Nanobody design against a bacterial DUF2442 domain-containing protein

This site asks a binder to handle charge and grease together. It lies mostly in loops, where acidic side chains and backbone groups that can take hydrogen bonds sit beside leucines and prolines that offer only nonpolar surface. All structures and outcomes here are model predictions, and none comes from an experiment.

Target sequence: MIELHPKCVLIPEATRYRKKAVRIIRFDEPDLIIEVQGEGLSYARIVFRDVIGFRVMDEREITEFWNEYSEPNGWLWEVLDGGWLSLEKNRKDFNLLNLPTREFFVVDEFCVNIWCLNEPEIIDLGADPSSTA

Starting nanobody (VHH): QVQLQESGGGLVQAGGSLRLSCAASGRTEGIFLYAWFRQTPGKEREFVAAITWKSGSTLYADSVKGRLTISRGNAKNTVSLQMNVLKPDDTAVYYCAAFRRLSFRIYTYWGQGTQVTVSS

The predicted pose of the binder on its target:
Amino acid sequence: MIELHPKCVLIPEATRYRKKAVRIIRFDEPDLIIEVQGEGLSYARIVFRDVIGFRVMDEREITEFWNEYSEPNGWLWEVLDGGWLSLEKNRKDFNLLNLPTREFFVVDEFCVNIWCLNEPEIIDLGADPSSTA
Amino acid sequence: QVQLQESGGGLVQAGGSLRLSCAASGRTEGIFLYAWFRQTPGKEREFVAAITWKSGSTLYADSVKGRLTISRGNAKNTVSLQMNVLKPDDTAVYYCAAFRRLSFRIYTYWGQGTQVTVSS
């Protein structure tokens, strides 16, 4: 039995959006797009570039995160250790050897773990989710 | 099924420059990332730099930031590593790596390596 003890840090740019919901999770290969609705009709688009892998799971299947990283404490995290990447590194056929892969975690009813090399871009959509520059 | 050939290594004095090149051949469709690693005897391979193929985003090890630059080469399926202000600690065998996504798997391919020696 493997016990996971995630260690995460909050992505501070996301805190200005008091997230109510994730609206869209879309894979525009190789990028993962997550759009969120915040309080007061405040929308944002989170872009994860050149995604190595991702998973979308019911929050009830990833309870190792809930002790410290539930939504009252934040909703967009970088996972430094003890998360999905740490679990997969123990798998026999794992083949991302020595690549400095980073893991991000988005909290919602369906949570998303993302593997990529760089921080996500956070794009403000204002009050209209169809408005983009 | 992917072959990687490095070139451009050699002997250089401290403070000097070298440009490494890596050419990929064979079944290159699906390569989404190229990287350079380096290795000295008795140590594990160490990450140096990476470039994502579609977006061109780059990442560097802290030890080489500001001195080494990874970029797409002029030739198809080629990447370069421009190495400036070289230090004796940069002496190593430099390996090109390619990461290829095929269906649901990622495959890693390695070149044979090219020696870089920086004399003081």
């Amino acid at each position: 039995m493997i016990e996971l003890h995630p260690k995460c840090v909050l992505i501070p740019e996301a805190t200005r959006y008091r997230k109510k919901a994730v609206r869209i999770i879309r894979f525009d290969e190789p990028d993962l797009i997550i759009e969120v609705q915040g309080e007061g009709l405040s929308y944002a688009r989170i872009v994860f570039r050149d995604v190595i892998g991702f998973r979308v799971m019911d929050e009830r299947e990833i309870t190792e995160f809930w002790n410290e990283y539930s939504e009252p404490n934040g909703w967009l995290w970088e996972v430094l250790d003890g998360g999905w990447l740490s679990l997969e590194k123990n798998r026999k056929d794992f083949n991302l050897l020595n690549l400095p892969t980073r893991e991000f975690f988005v909290v919602d009813e369906f949570c998303v773990n993302i593997w990529c090399l760089n921080e996500p871009e956070i794009i403000d959509l204002g009050a209209d989710p169809s408005s983009t520059a | 099924q992917v072959q990687l050939q490095e070139s451009g290594g050699g002997l250089v004095q401290a403070g000097g420059s070298l440009r490494l090149s890596c050419a990929a051949s064979g079944r290159t469709e699906g390569i989404f990332l190229y990287a350079w690693f380096r290795q000295t005897p008795g140590k594990e391979r160490e990450f140096v730099a990476a470039i994502t193929w579609k977006s061109g985003s780059t990442l560097y090890a802290d030890s080489v930031k500001g001195r080494l630059t990874i970029s797409r080469g002029n030739a198809k399926n080629t990447v370069s590593l421009q190495m400036n202000v070289l230090k004796p600690d940069d002496t190593a065998v430099y390996y090109c790596a390619a990461f290829r996504r095929l269906s649901f798997r990622i495959y890693t391919y390695w070149g044979q390596g090219t020696q870089v020696t920086v004399s003081s």

Numbering runs sequentially along each chain, with no antibody scheme applied. Swaps are always in the nanobody, and target residues are marked as such. Each step is made on, and compared with, the parent sequence, meaning the best design so far.

Step 1. I106->A shortens a CDR3 residue that rests against target I52 and L96 and hydrogen-bonds through its backbone to target N95. The predicted effect on binding is neutral, and the parent sequence stays. The alanine only grazes target L97, and binder R101 loses its bond to the target I52 backbone, so these contacts seem dispensable here.

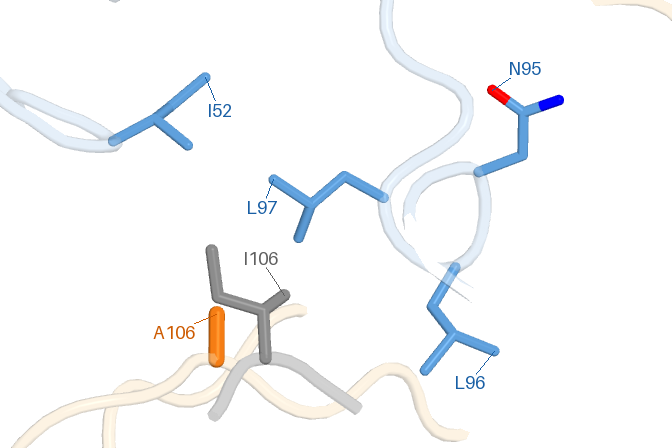
I106->A beside target I52, N95, L96 and L97, with the old side chain gray, the new one orange and target residues blue. Dashes in these pictures mark polar contacts in a single prediction; the text counts only contacts that most of the models share.

Step 2. S55->I replaces a CDR2 serine that hydrogen-bonds to target D50, and R101->S replaces a CDR3 arginine that bonds to the backbone of target V51 and I52. By the model's reckoning, the variant is a weaker binder than the parent sequence, and it is dropped. It cannot be placed reliably on the target. Isoleucine cannot donate a side-chain hydrogen bond and serine lacks arginine's reach, so either could be responsible.

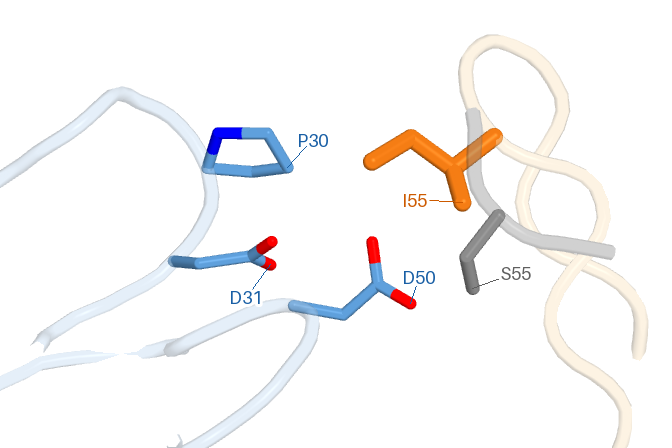
S55->I with target P30, D31 and D50.

Step 3. L33->Y enlarges a CDR1 leucine that touches target L117, while R101->F removes the arginine that bonds to the target backbone. The pair compromises predicted affinity and is set aside. The binding geometry is uncertain, so crowding by the tyrosine and the loss of a donor at 101 are both only possibilities.

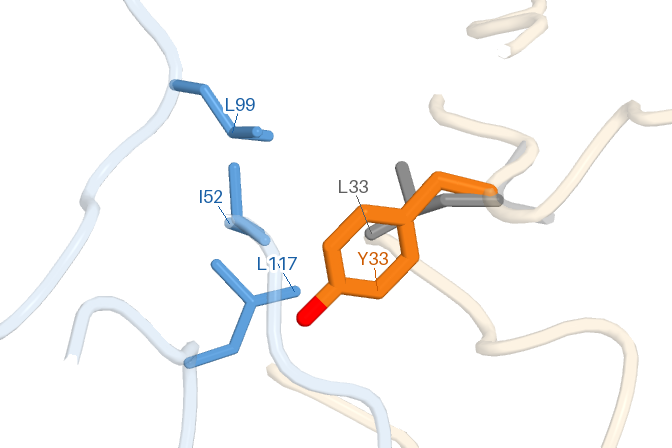
L33->Y, laid onto the earlier design's pose, with target I52, L99 and L117.

Step 4. F99->I changes a CDR3 ring lying against target L99, and R101->Q changes the same backbone-binding arginine. This variant is expected to bind more loosely, so the parent sequence stands. Again no dependable complex emerges. Steps 2 to 4 all remove the positive charge at 101, which suggests it matters, though a second swap clouds each case.

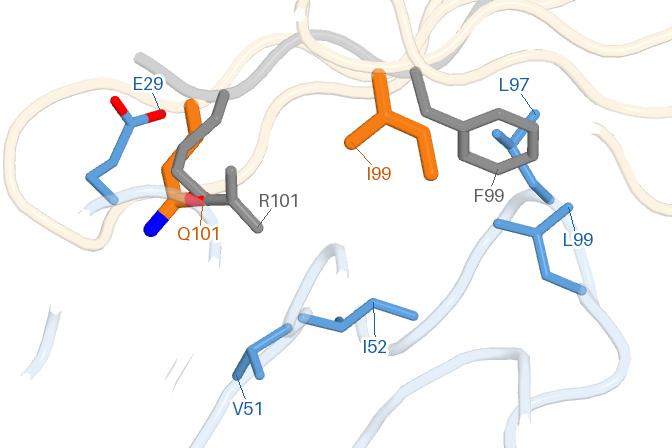
F99->I and R101->Q with target E29, V51, I52, L97 and L99.

Step 5. S55->N alters the serine bonded to target D50, and F99->L alters the ring against target L99. Computed binding shows a large increase, and both swaps enter the parent sequence. N55 lies against target D50 and hydrogen-bonds to both it and target D31. Binder L99, A97 and framework F37 meet target L97, and R101 forms a salt bridge with target E29. Binder L33 leaves target L117, while R101 and I106 lose their bonds to target I52 and N95, respectively. An amide spanning neighboring carboxylates and a better nonpolar fit may both contribute, but neither swap is tested alone.

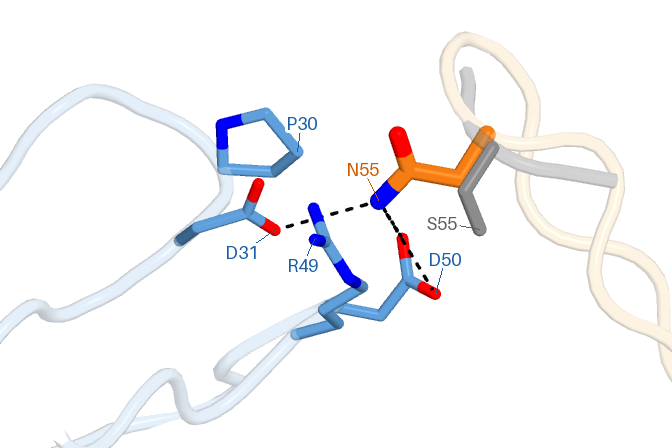
S55->N with target P30, D31, R49 and D50.

Step 6. S57->A removes a CDR2 hydroxyl that now bonds to target D50, and F104->I changes a CDR3 residue with no persistent target contact. The model classes the pair as affinity-neutral, and it is not kept. A57 just brushes target D50 and N118, and I104 makes no lasting contact. The serine's bond is probably expendable because binder T52 and N55 also serve that aspartate.

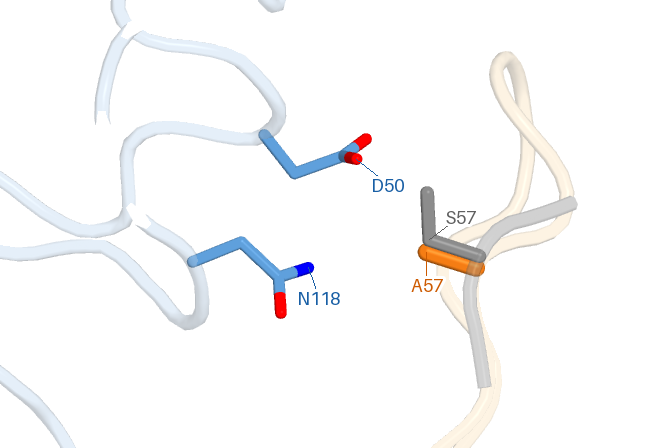
S57->A with target D50 and N118.

Step 7. S57->R replaces that same serine, and L59->R replaces a CDR2 leucine in contact with target P100 and L117. The predicted effect is strongly unfavorable, and the parent sequence is retained. The model finds no arrangement it trusts. Since alanine is tolerated at 57, the likelier causes are arginine's bulk there or a charge pressed against nonpolar surface at 59.

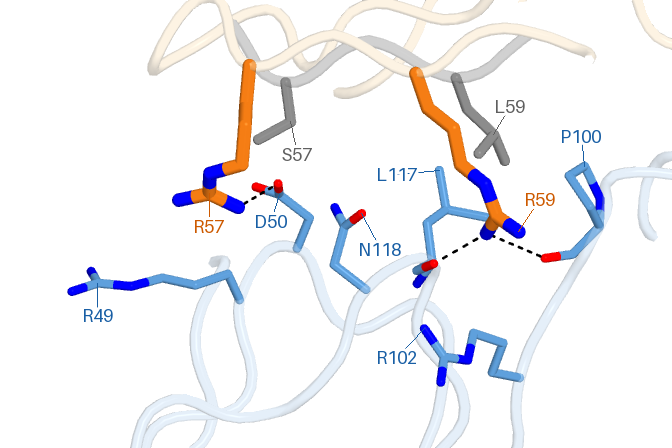
L59->R and S57->R with target R49, D50, P100, R102, L117 and N118.

Step 8. G56->R adds a long side chain at a CDR2 position that makes no regular contact with the target. As modelled, the variant is a stronger binder, and it becomes the parent sequence. The arginine makes no regular contact either, so contacts do not explain the gain. Long-range attraction to the acidic site or a less flexible loop might.

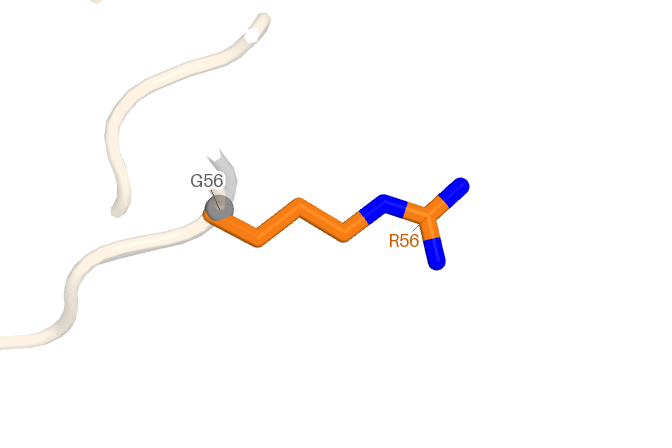
G56->R, with no target residue close enough to be drawn.

Step 9. T52->S removes a methyl group from a CDR2 threonine that both hydrogen-bonds to target D50 and sits against it. The swap severely compromises predicted affinity and is discarded. Serine keeps the bond but not the close fit. Binder K54 loses its salt bridge to target E29 and its contact with target P30, and N55 fits less closely against target D50. Binder L33 and R101 gain contacts with target L117 and E29, respectively, without making up the loss. The branched side chain may help hold CDR2 in shape.

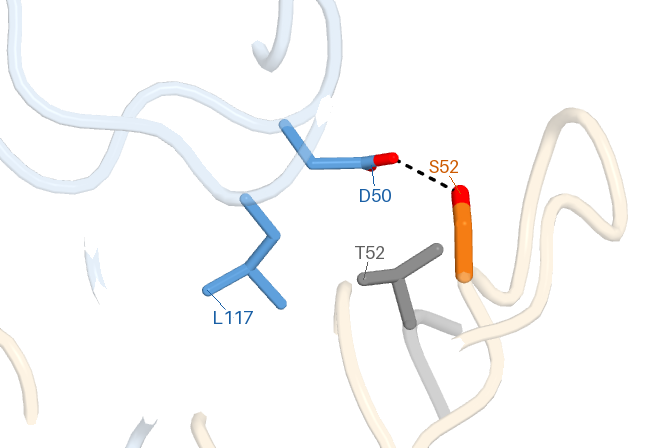
T52->S with target D50 and L117.

Step 10. T108->A changes a CDR3 threonine that bonds to the target N95 backbone and touches target L97. The variant is expected to bind about as tightly as the parent sequence, which stays. Alanine keeps the leucine contact and gives up the bond, which may be worth little more than a bond to water.

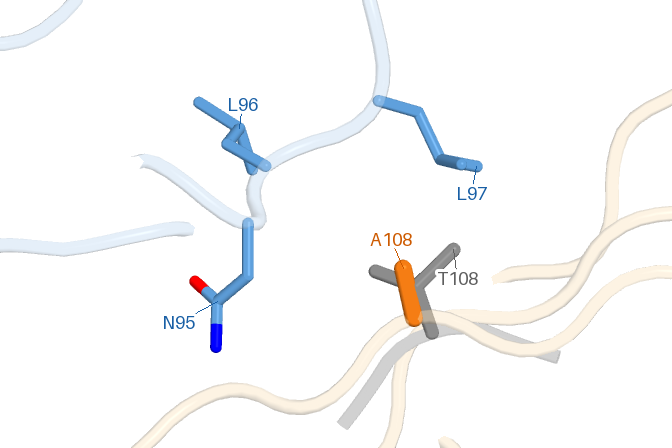
T108->A with target N95, L96 and L97.

Step 11. T52->S, at the threonine holding target D50, comes with R101->F, at the arginine that now touches target F27, pairs with target E29 and bonds to the target V51 backbone. Computed binding shows a large decrease, and neither swap is kept. S52 retains only its hydrogen bond, and F101 lies against target F27, E29 and P30 without polar bonds. Binder F32 and L33 gain contacts, but K54 loses target E29 and P30, and N55 loses target D31. T52->S is very costly alone, so the phenylalanine's share is unclear.

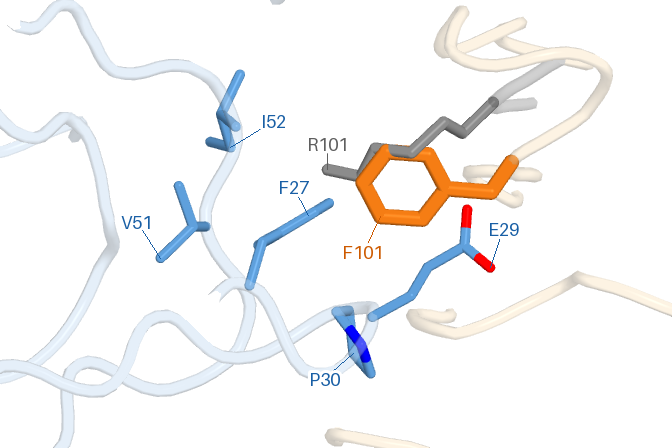
R101->F with target F27, E29, P30, V51 and I52.

Step 12. G30->R changes a CDR1 glycine with no lasting target contact, and T52->S again changes the threonine at target D50. The model classes the pair as strongly affinity-reducing, and the parent sequence stands. R30 only skims target E29, and S52 keeps its bond. Binder K54 and N55 lose close contact with target P30 and D50, respectively, and F37 leaves target L97, despite gains at binder L33 and L99. The serine is probably enough to explain the result.

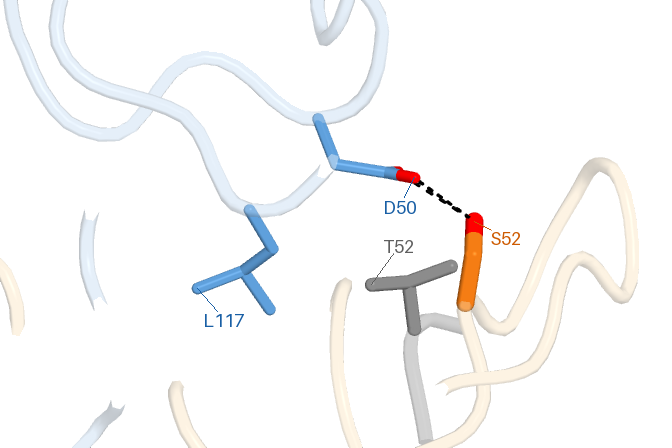
T52->S with target D50 and L117.

Step 13. W53->L changes a CDR2 residue with no consistent target contact, and N55->R replaces the asparagine bonded to target D31 and D50. The predicted effect is strongly unfavorable, and both are dropped. L53 still makes no consistent contact. R55 forms a salt bridge with target D31, touches target P30 and D50, and bonds to D50 through its backbone, but it also approaches the positive charge of target R49. Binder F104 loses contacts it has by now made with target F27 and F54. Charge repulsion is a plausible cause, though the tryptophan may also support the loop.

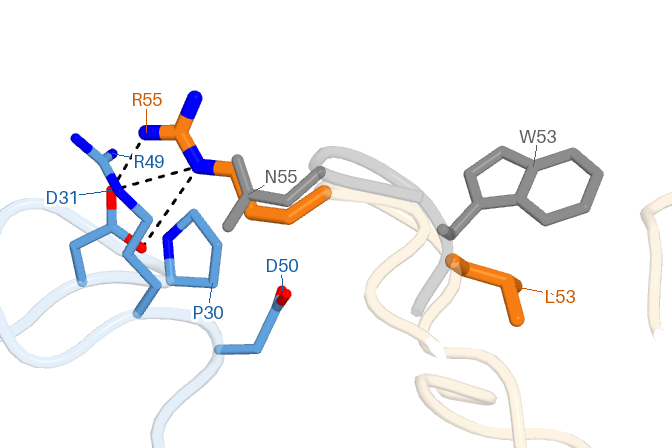
N55->R and W53->L with target P30, D31, R49 and D50.

Step 14. F32->H changes a CDR1 ring that only grazes target E29, V51 and I52, and R101->K changes the arginine engaging target F27, E29 and V51. By the model's reckoning, this is a stronger binder, and both swaps join the parent sequence. H32 settles against target D50 and bonds to its backbone, while K101 gives up the salt bridge and bonds to the backbone of target V51 and I52. Binder L99 shifts from target L97 to L96, T108 engages target N95, and F104 leaves target F27 and F54. Well-placed donors to the target backbone may explain the gain, which cannot be assigned to either swap alone.

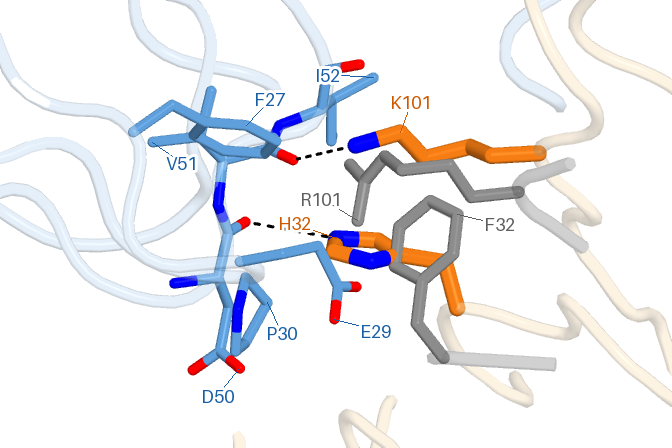
R101->K and F32->H with target F27, E29, P30, D50, V51 and I52.

Step 15. H32->Y replaces the histidine bonded to the target D50 backbone, and A50->R enlarges a CDR2 alanine in faint contact with target L99 and L117. The pair badly compromises predicted affinity and is not kept. No reliable placement is found. Tyrosine may not reproduce histidine's bonding geometry, and arginine may force bulk and charge against the leucines.

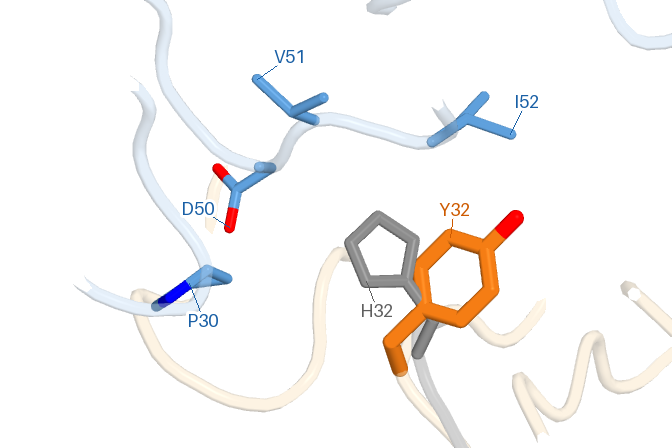
H32->Y, laid onto the earlier design's pose, with target P30, D50, V51 and I52.

Step 16. T52->S is made alone in the updated parent sequence, where the threonine still bonds to and rests against target D50. The variant is expected to bind far more loosely and is discarded. This time serine keeps both interactions, so the contacts do not account for the loss. A role for threonine in shaping the loop would fit all the serine variants, but remains an inference.

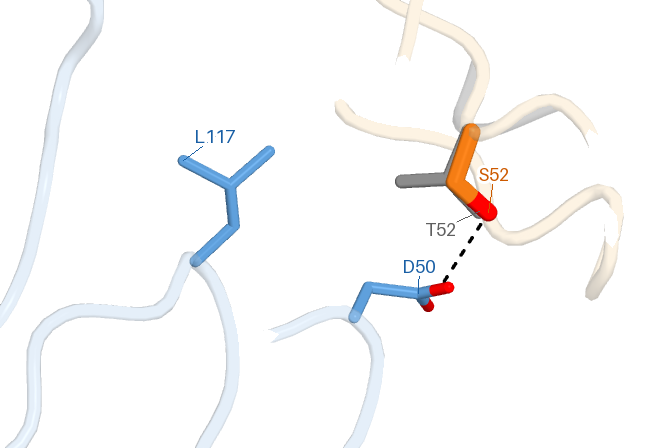
T52->S with target D50 and L117.

Step 17. T108->A is made where the threonine now bonds to target N95 and touches both it and target L97. Computed binding shows essentially no change, and the parent sequence stays. Alanine still touches both residues, and binder L99 gains contact with target L97 and L99. As in step 10, the hydroxyl appears optional.

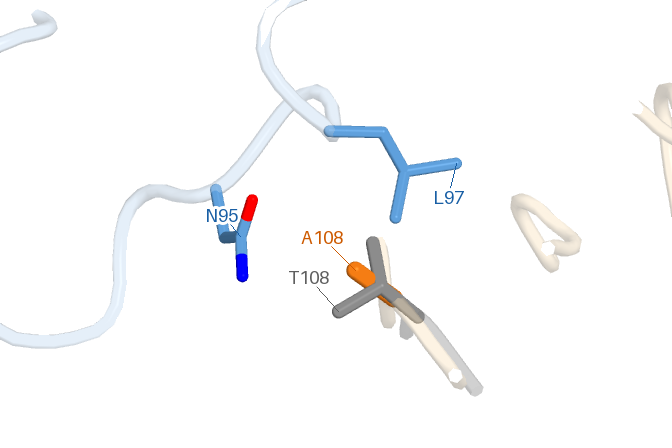
T108->A with target N95 and L97.

The best design is the one from step 14, carrying F32->H, S55->N, G56->R, F99->L and R101->K. It is predicted to bind far better than the start, and its interface is modelled with confidence.

Final nanobody: QVQLQESGGGLVQAGGSLRLSCAASGRTEGIHLYAWFRQTPGKEREFVAAITWKNRSTLYADSVKGRLTISRGNAKNTVSLQMNVLKPDDTAVYYCAALRKLSFRIYTYWGQGTQVTVSS

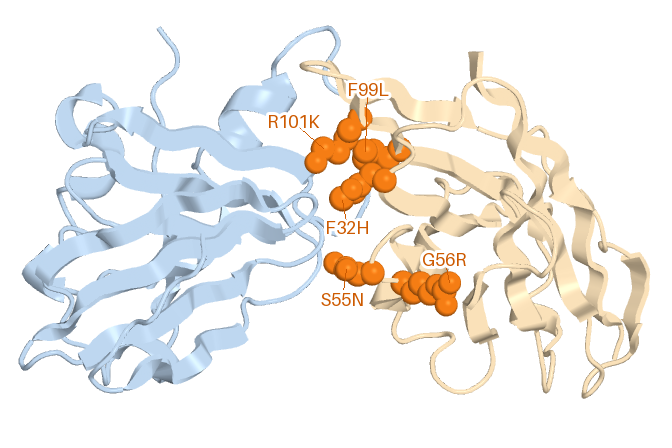
The whole final complex, with the target pale blue, the binder pale orange and side chains that differ from the start as orange spheres.

The predictions favor compact hydrogen-bond donors around target D50. Threonine at binder 52 is the clearest preference, since even serine is costly. Binder N55 links target D50 and D31, and H32 reaches the D50 backbone, although each arrives with a partner swap. Long, positive side chains serve the adjoining surface, with binder K54 at target E29 and P30, and K101 at the backbone of target V51 and I52. Arginine at binder 56 helps without a steady contact.

The other half of the site appears to want nonpolar side chains. Binder L33, F37, F47, L59, A97, L99 and W110 together cover target L96, L97, L99 and P100. Binder 57, 106 and 108 each tolerate alanine in the backgrounds tried.

The predictions argue against shrinking binder T52 and, less firmly because the swaps come in pairs, against removing the charge at 101 or placing tyrosine at 32 or 33. The same caution applies to arginine at binder 50, 55, 57 or 59. The site's acidity does not make positive charge welcome everywhere, particularly beside its leucines or near target R49.